# A nanobody on a mannose-6-phosphate isomerase type II C-terminal domain protein

The surface that the nanobody covered was a set of strands and adjoining loops, rich in lysine and glutamate, with a few hydrophobic side chains among the charges. It belonged to a bacterial protein containing a mannose-6-phosphate isomerase type II C-terminal domain.

Target sequence: MMNKIQKPWGHEEIWAQTSNYVGKILVINKGHQLSYQYHQKKEETILVLEGLLEVEFEKSGKREKKILKPGNTFHNPPLQKHRFTALENCRLVEVSTPHLDDVIRLEDNYGRTAE

Starting nanobody: QVQLVESGGGLVQPGGSLRLSCAASGSLSDLLLVGWYRQAPGKQRELVAHITRDGTTNYADSVKGRFTISRDNAKNTVYLQMNSLKPEDTAVYYCNEPTGVYSVSGKVLSDPYDSWGQGTQVTVSS

Backbone model:
């Protein structure tokens, strides 16, 4: 049974966890979004399994957007500012380094910004 | 490969209306997302509106409340109903599947595919 973690935008399901890596499924409800955030050490890549995902990210000091369809991926190295928005109900696979508490939220629709 | 062809442009007075059509050569249901774009002379192409296969819509702030995107699967067509037209809406309008990178305001910054159609001219002139 996968470890399920409720979130204001949907939920996460941890399907793999070792000292070296973590695998998650992210389920993002239509019209919901994660915070605009970055990680100090965590590196992650997501793969869209279902839905349509808008990714907002910073490049060269400017905020840009891209739409991902099933089969598309997006890589977040450390310090990469990013936000995921579900244009339709989304299911993503995330693989990452094991830094589960490493998140700095810059903007959040659910009041979770760090101090 | 589904092809999209634009039509329905024309000359209208400010405050007028037009309905643009984006006809698919195959099954429109094979496309997860269709967008309308526009490009005025000397300007970057910008996303105006998009609609998902399930009917979810999104609009640029500059057209919100005036334009309506819709789809008709039986006719394999996506429509853009444009009301309360203004001179700044003057542009060539294109429909396509969004695949590139765009700014927060919707300006197209890169497009890995250069497969744009001829578009349809909309001119709003007093």
């Amino acid at each position: 049974m996968m470890n399920k973690i409720q979130k204001p935008w949907g939920h996460e399901e941890i399907w793999a966890q070792t000292s070296n890596y973590v695998g998650k499924i992210l389920v993002i409800n239509k019209g919901h979004q994660l915070s605009y955030q970055y990680h100090q050490k965590k590196e992650e890549t997501i793969l869209v399994l279902e839905g349509l995902l808008e990714v907002e990210f910073e490049k060269s000091g400017k905020r840009e957007k891209k739409i991902l369809k099933p089969g598309n991926t997006f890589h977040n190295p450390p310090l990469q500012k990013h936000r995921f928005t579900a244009l339709e109900n989304c299911r993503l696979v995330e693989v990452s380094t094991p830094h589960l508490d490493d998140v700095i939220r810059l903007e959040d629709n659910y009041g979770r910004t760090a101090e | 490969q589904v092809q999209l062809v634009e039509s329905g442009g024309g000359l209208v007075q400010p405050g007028g209306s037009l309905r643009l059509s984006c006809a698919a050569s195959g099954s429109l249901s094979d496309l997860l997302l269709v967008g309308w774009y526009r490009q005025a002379p000397g300007k970057q192409r910008e996303l105006v509106a998009h609609i998902t296969r399930d009917g979810t819509t999104n609009y640029a702030d500059s057209v919100k409340g005036r334009f309506t995107i819709s789809r008709d699967n039986a006719k394999n067509t996506v429509y853009l109903q444009m009301n309360s037209l203004k001179p700044e809406d003057t542009a060539v309008y294109y429909c396509n599947e969004p695949t590139g990178v765009y700014s927060v305001s919707g300006k197209v910054l890169s497009d890995p595919y250069d497969s744009w159609g001829q578009g349809t001219q909309v001119t709003v002139s007093s």

All structures and effects on binding were computed with a model, and none was measured. Numbering runs sequentially along each chain, without an antibody scheme.

The binder's CDR1 lay against target L52, I67, K69 and P70, its CDR2 met target K30 and E88, and its CDR3 ran along the strand from target R63 to I67. Each variant was built on and compared with the reference, the best design up to that point. Below, mutated residues are always the binder's and their partners the target's.

## The three binding loops

The first variant was L32Y+D54R+V101R. L32 had rested on L52, K69 and P70, D54 had sat against the like charge of E88, and V101 had touched E64 and K66. The combination was predicted to strengthen binding and became the reference. Y32 kept the leucine's partners, R54 lay against E88, and R101 leaned on F57 and formed a salt bridge with E64, despite the positive K59 nearby. Better charge matching at the glutamates was a plausible reason, though no mutation was tested alone.

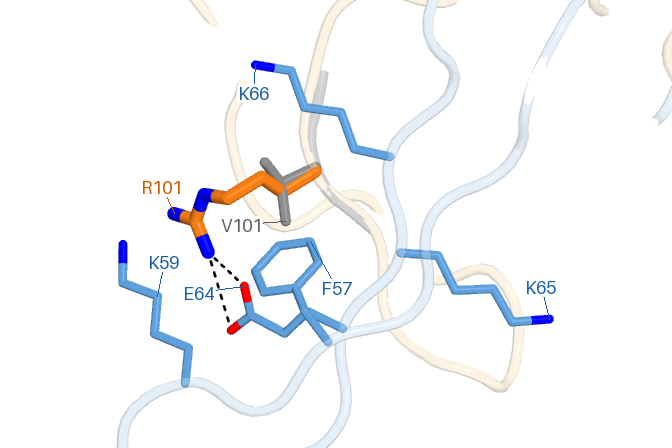
V101R beside target F57, K59 and E64, with the old side chain gray, the new one orange and target residues blue. Throughout, dashed lines are the polar contacts of just the one model drawn; some don't hold up in repeat predictions, and the text doesn't count them.

Y32P+R101K+Y102F altered two of those new residues, along with Y102, which hydrogen-bonded to E54, paired backbone to backbone with K65 and lay along K65, K66 and I67. This variant was far less likely to bind, by the model, and could not be placed reliably. Proline may have distorted CDR1, while CDR3 gave up both a guanidinium group and a hydroxyl.

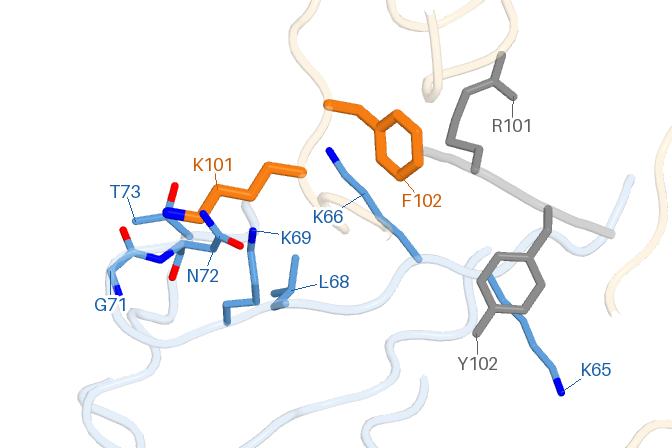
Y102F and R101K laid onto the reference pose, near target K65, K66 and K69.

In P98I+G100P+Y102I, the tyrosine was replaced together with P98, which grazed I67, and G100, which grazed K65 and K66. The change was computed to be strongly unfavorable, and no trustworthy complex emerged. Moving a proline and losing a glycine could have reshaped the loop that paired with the target strand.

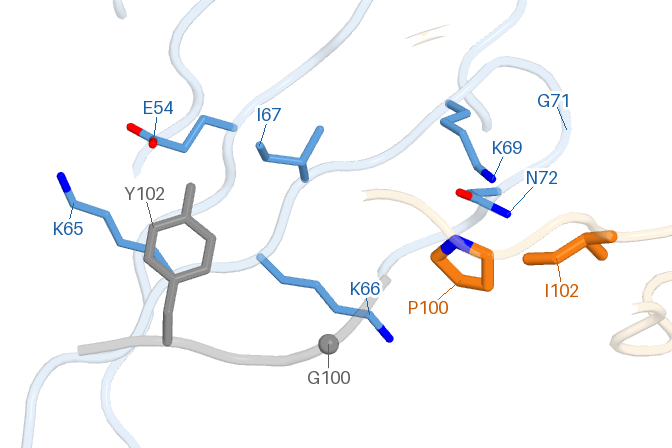
Y102I and G100P laid onto the reference pose, near target E54, K65, K66 and I67.

T52Y+T56Y enlarged two CDR2 threonines. T52 had touched L52 and E88 and hydrogen-bonded to the latter; T56 had rested on K30 and hydrogen-bonded to K30 and E88. The pair was expected to reduce affinity sharply. The binding geometry was left uncertain, but tyrosines probably could not put their hydroxyls where the short threonines had.

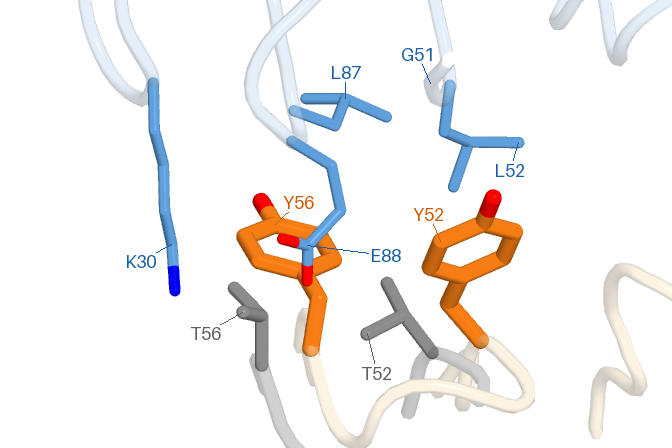
T52Y and T56Y near target K30, L52 and E88.

R54I+G100A+R101K removed the arginine lying on E88, the glycine near K65 and K66, and the arginine bridging to E64. The model predicted much weaker binding and settled on no dependable arrangement. Losing both arginines may have mattered, as may the restriction that alanine placed on the backbone.

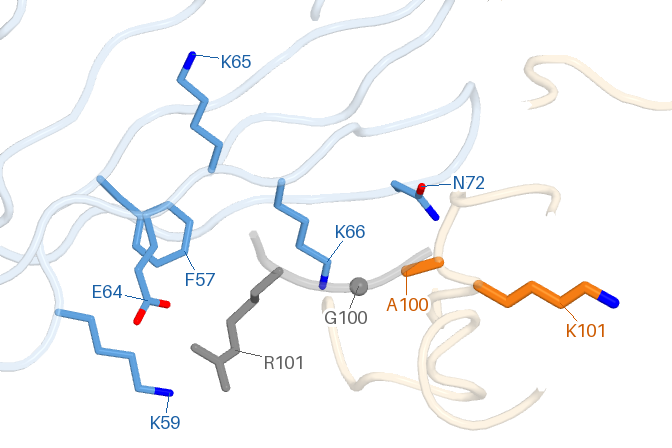
R101K and G100A laid onto the reference pose, near target F57, E64, K65 and K66.

## The strand face and its polar partners

L33V+P98I+V104I exchanged nonpolar residues: L33 had lain on L52 and I67, P98 at the edge of I67, and V104 on R63 and K65. It was predicted to be harmful. I98 pressed on I67 and I104 additionally reached E56, but V33 kept only I67, and binder Y102 lost touch with K66. The added contacts apparently did not offset the disturbance to existing ones.

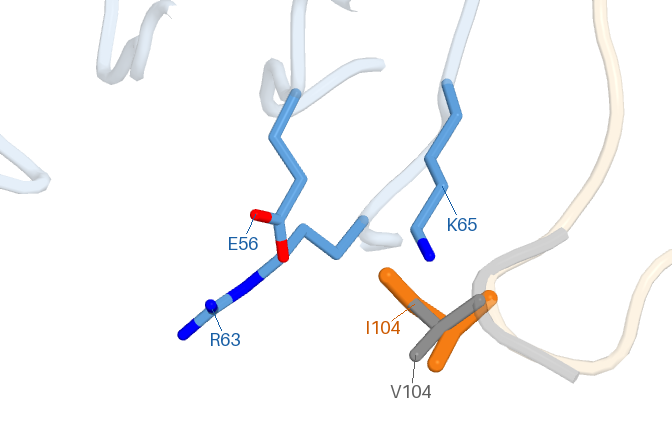
V104I with target E56, R63 and K65.

T56D+R101N replaced the threonine bonded to K30 and E88 and the arginine that met F57 and E64. The result was computed to be unfavorable. D56 gained a salt bridge with K30 but brought negative charge close to E88, while N101 offered E64 only a hydrogen bond and no longer lay on F57. A neutral hydroxyl seemed better suited to a site between opposite charges, although the lost arginine could also have explained the decline.

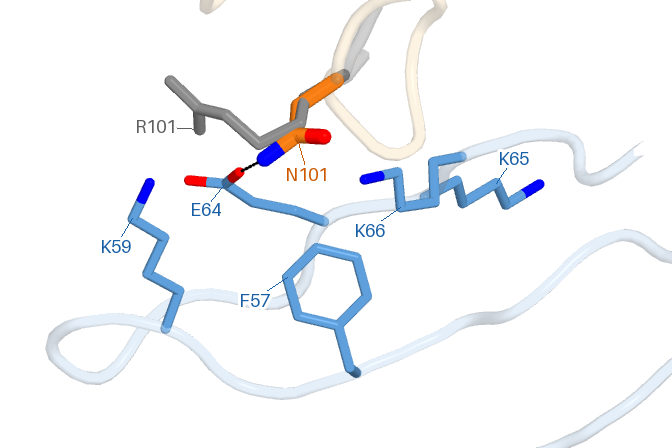
R101N with target F57, K59 and E64.

Y102F+L109W took the hydroxyl from the tyrosine bonded to E54 and enlarged the leucine resting on E64. The variant was less likely to bind, by the model. F102 retained the backbone pairing and the contacts along K65, K66 and I67, but lost the bond to E54. W109 stayed on E64 and added a hydrogen bond to it. The missing hydroxyl was the most visible cost, though the tryptophan might have contributed.

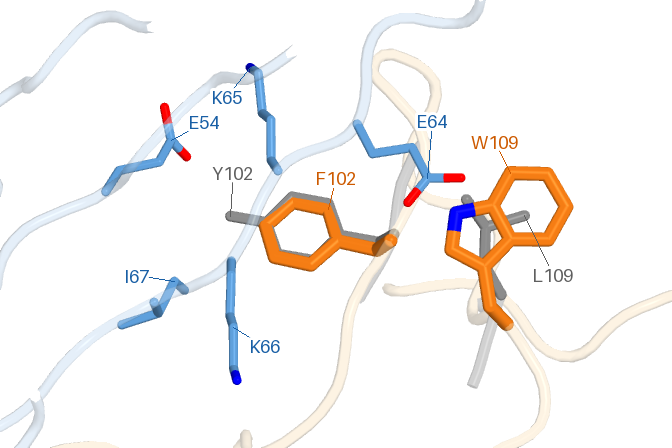
Y102F and L109W with target E54, E64, K65 and I67.

## The loops bearing target L52, K69 and E88

Y32H+R54F+T56S changed the tyrosine covering L52, K69 and P70, the arginine on E88, and the threonine between K30 and E88. A large loss of affinity was expected. H32 no longer reached L52, F54 set an uncharged ring against E88, and S56 kept its hydrogen bonds but ceased to rest on K30. Thinner nonpolar contact and poorer charge matching were both likely causes.

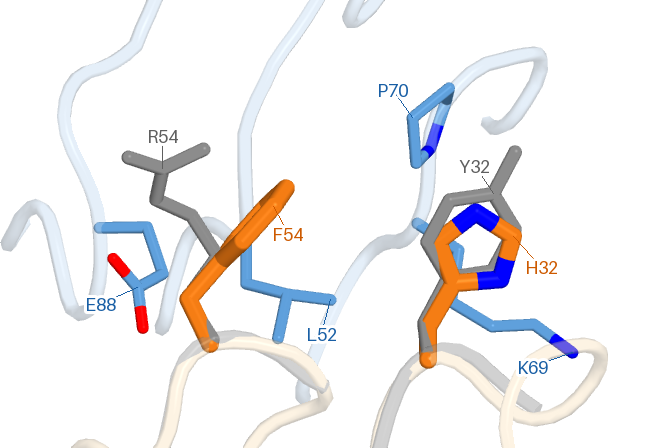
Y32H and R54F with target L52, K69, P70 and E88.

T52S+R54K+E97D made conservative substitutions at the threonine touching L52 and E88, the arginine on E88, and the glutamate in a salt bridge with K69. Together they were predicted to weaken binding greatly. S52 still bonded to E88 but lost L52, K54 stayed on E88, and D97 only brushed K69. The binder shifted: its T99 met K69, its R101 left F57 and E64, and its Y102 lost the bond to E54. Side-chain length and shape appeared to matter even with charge preserved.

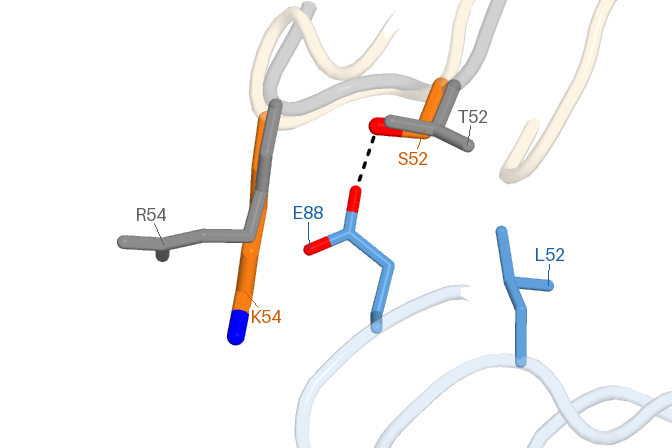
T52S and R54K with target L52 and E88.

E97W+V104Q replaced the salt-bridge partner of K69 and the valine lying on R63 and K65. The model judged this highly unfavorable and gave no credible placement. Tryptophan could not supply the negative charge, and glutamine may have fitted poorly against the hydrocarbon stems of the two basic residues.

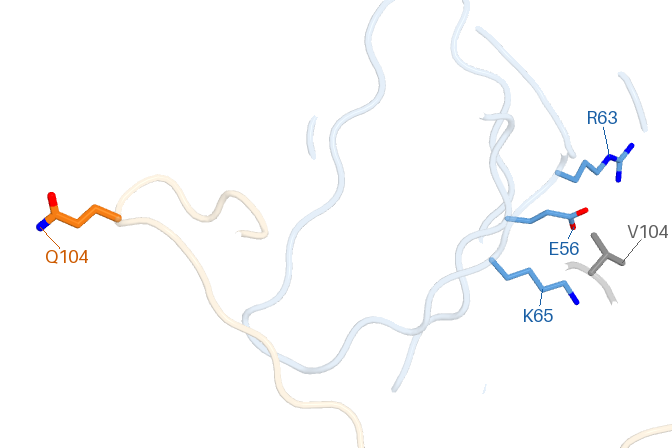
V104Q laid onto the reference pose, near target E56, R63 and K65.

Y32W+T52H put larger side chains at two positions touching target L52, where Y32 also covered K69 and P70 and T52 bonded to E88. The pair was predicted to be very harmful. With the complex unresolved, crowding around L52 was only a possible explanation.

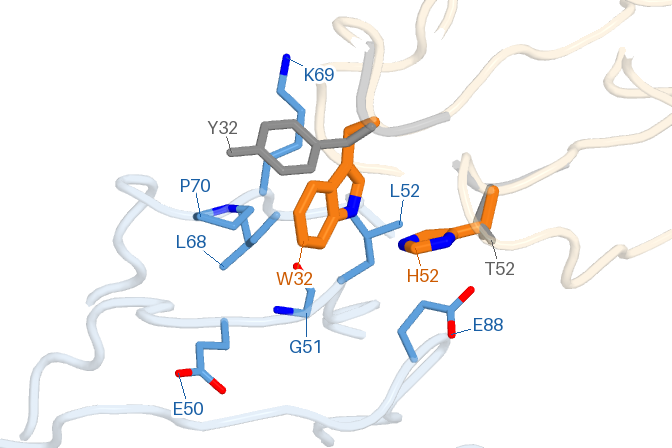
Y32W and T52H laid onto the reference pose, near target L52, K69, P70 and E88.

## Around target I67 and along CDR3

L33I+T99Q changed the leucine on L52 and I67 and a threonine that scarcely met K66. It was expected to enhance affinity, and it became the reference. I33 made only light contact with L52, I67 and L87, and Q99 had no steady partner, but binder P98 now sat firmly on I67. The mutated residues' own contacts did not explain the gain; the loops may have settled more favorably.

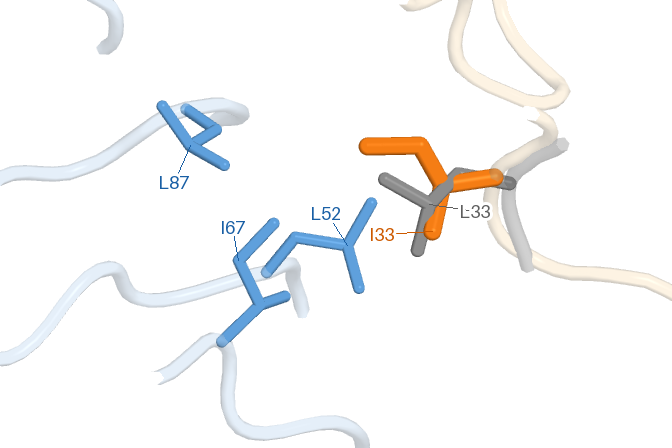
L33I with target L52, I67 and L87.

Y32L+R54G+P98A trimmed the tyrosine on L52, K69 and P70, the arginine on E88 and the proline on I67. Binding became much less likely, by the model. L32 missed P70, G54 left E88 and made a backbone hydrogen bond to K30, and A98 only skimmed I67. Binder R101 and Y102 also lost contact with K59 and K66, respectively. The smaller residues seemed to loosen the interface broadly.

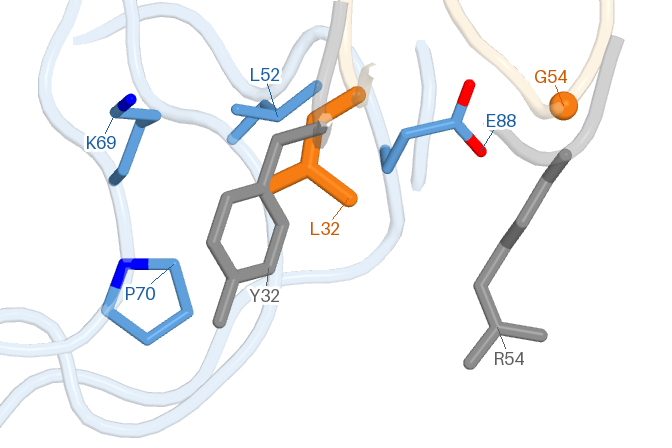
Y32L and R54G with target L52, K69, P70 and E88.

E97S+S103E+L109I altered the glutamate paired with K69, a serine at the margin of R63 and K65, and the leucine on E64. It was computed to be very unfavorable, with no reliable bound structure. An acid introduced near basic residues apparently did not compensate for the other changes, of which removing the partner of K69 was a likely liability.

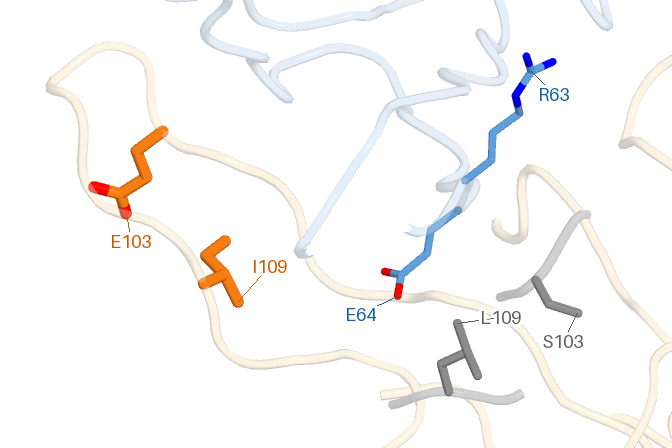
S103E and L109I laid onto the reference pose, near target R63 and E64.

S110G+P112G+D114G placed glycines at CDR3 positions that had no steady contact with the target. This was predicted to be helpful, and the variant was carried forward as the reference. The glycines made no lasting contacts either, and binder R101 stopped resting on K59 while remaining near its charge. The contacts gave no clear explanation, though a more flexible segment might have eased strain in the loop.

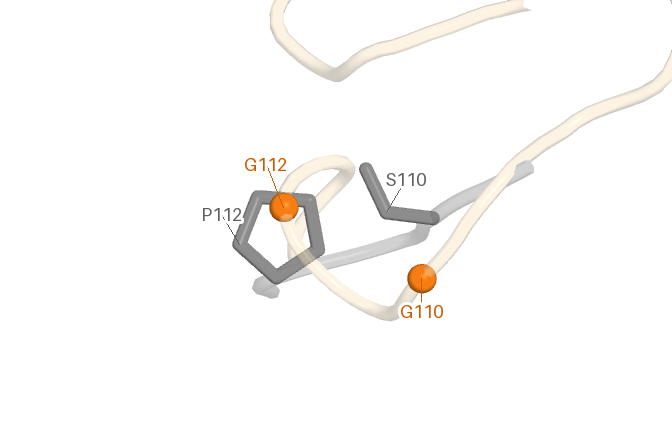
S110G and P112G, with no target residue close enough to be drawn.

## The glutamates E54 and E88 of the target

Y32W+R54S+Y102K replaced the tyrosine over L52, K69 and P70, the arginine that now formed a salt bridge with E88, and the tyrosine bonded to E54. Affinity was expected to fall steeply, and the model could not position the binder with confidence. Serine gave up the charge pair, and although lysine might have suited E54, it would also have lain beside K65 and K66.

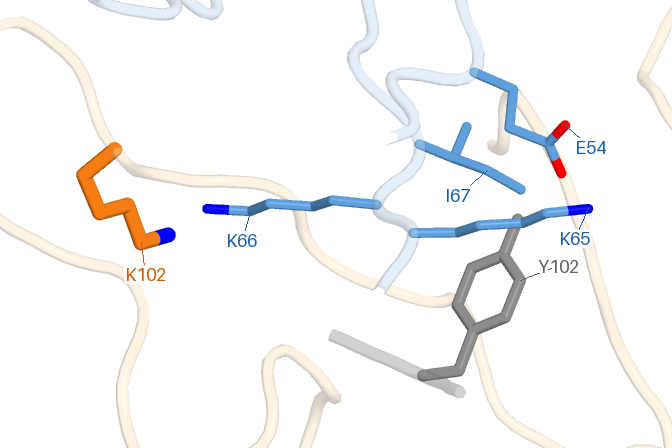
Y102K laid onto the reference pose, near target E54, K65, K66 and I67.

T52N+Q99E+Y102D changed the threonine on L52 and E88, the glutamine that had by now gained a hydrogen bond to K69, and the tyrosine spanning E54 and the strand. The set was predicted to weaken binding severely and yielded no convincing complex. Aspartate would have removed the ring and faced the like charge of E54, but the three effects could not be separated.

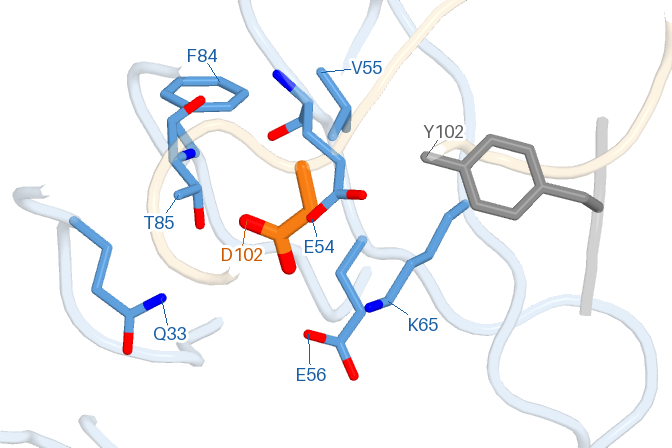
Y102D laid onto the reference pose, near target E54, E56 and K65.

## The interface as a whole

The best design carried L32Y+L33I+D54R+T99Q+V101R+S110G+P112G+D114G. It was far more likely to bind than the starting nanobody, by the model, and its interface was predicted with confidence.

Final nanobody: QVQLVESGGGLVQPGGSLRLSCAASGSLSDLYIVGWYRQAPGKQRELVAHITRRGTTNYADSVKGRFTISRDNAKNTVYLQMNSLKPEDTAVYYCNEPQGRYSVSGKVLGDGYGSWGQGTQVTVSS

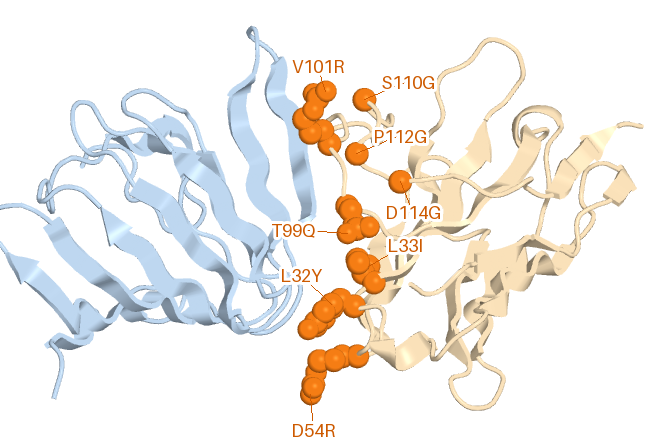
The final complex, with the target pale blue, the binder pale orange and side chains that differ from the start as orange spheres.

Because mutations always came in groups, preferences at single positions remained inferences. The predictions favored long side chains that complemented the target's charges: binder R54 for target E88, R101 for E64 and the neighboring F57, and E97 for K69, supported by neutral Q99. They favored the binder's small threonines, with T52 touching target L52 and bonding to E88, and T56 linking K30 and E88.

Tyrosine was preferred at binder position 32, over target L52, K69 and P70, and at 102, where it combined a bond to target E54 with backbone pairing and contact along the strand. Nonpolar I33, P98, V104 and L109 completed the binder's surface, and glycines were favored in the part of CDR3 away from the target.

The predictions argued against acids near target E88 or E54, bulky residues at binder positions 52 and 56, and lysine in place of either interface arginine. Every variant that replaced binder E97 or Y102 was also computed to be unfavorable, even when the substitution looked conservative.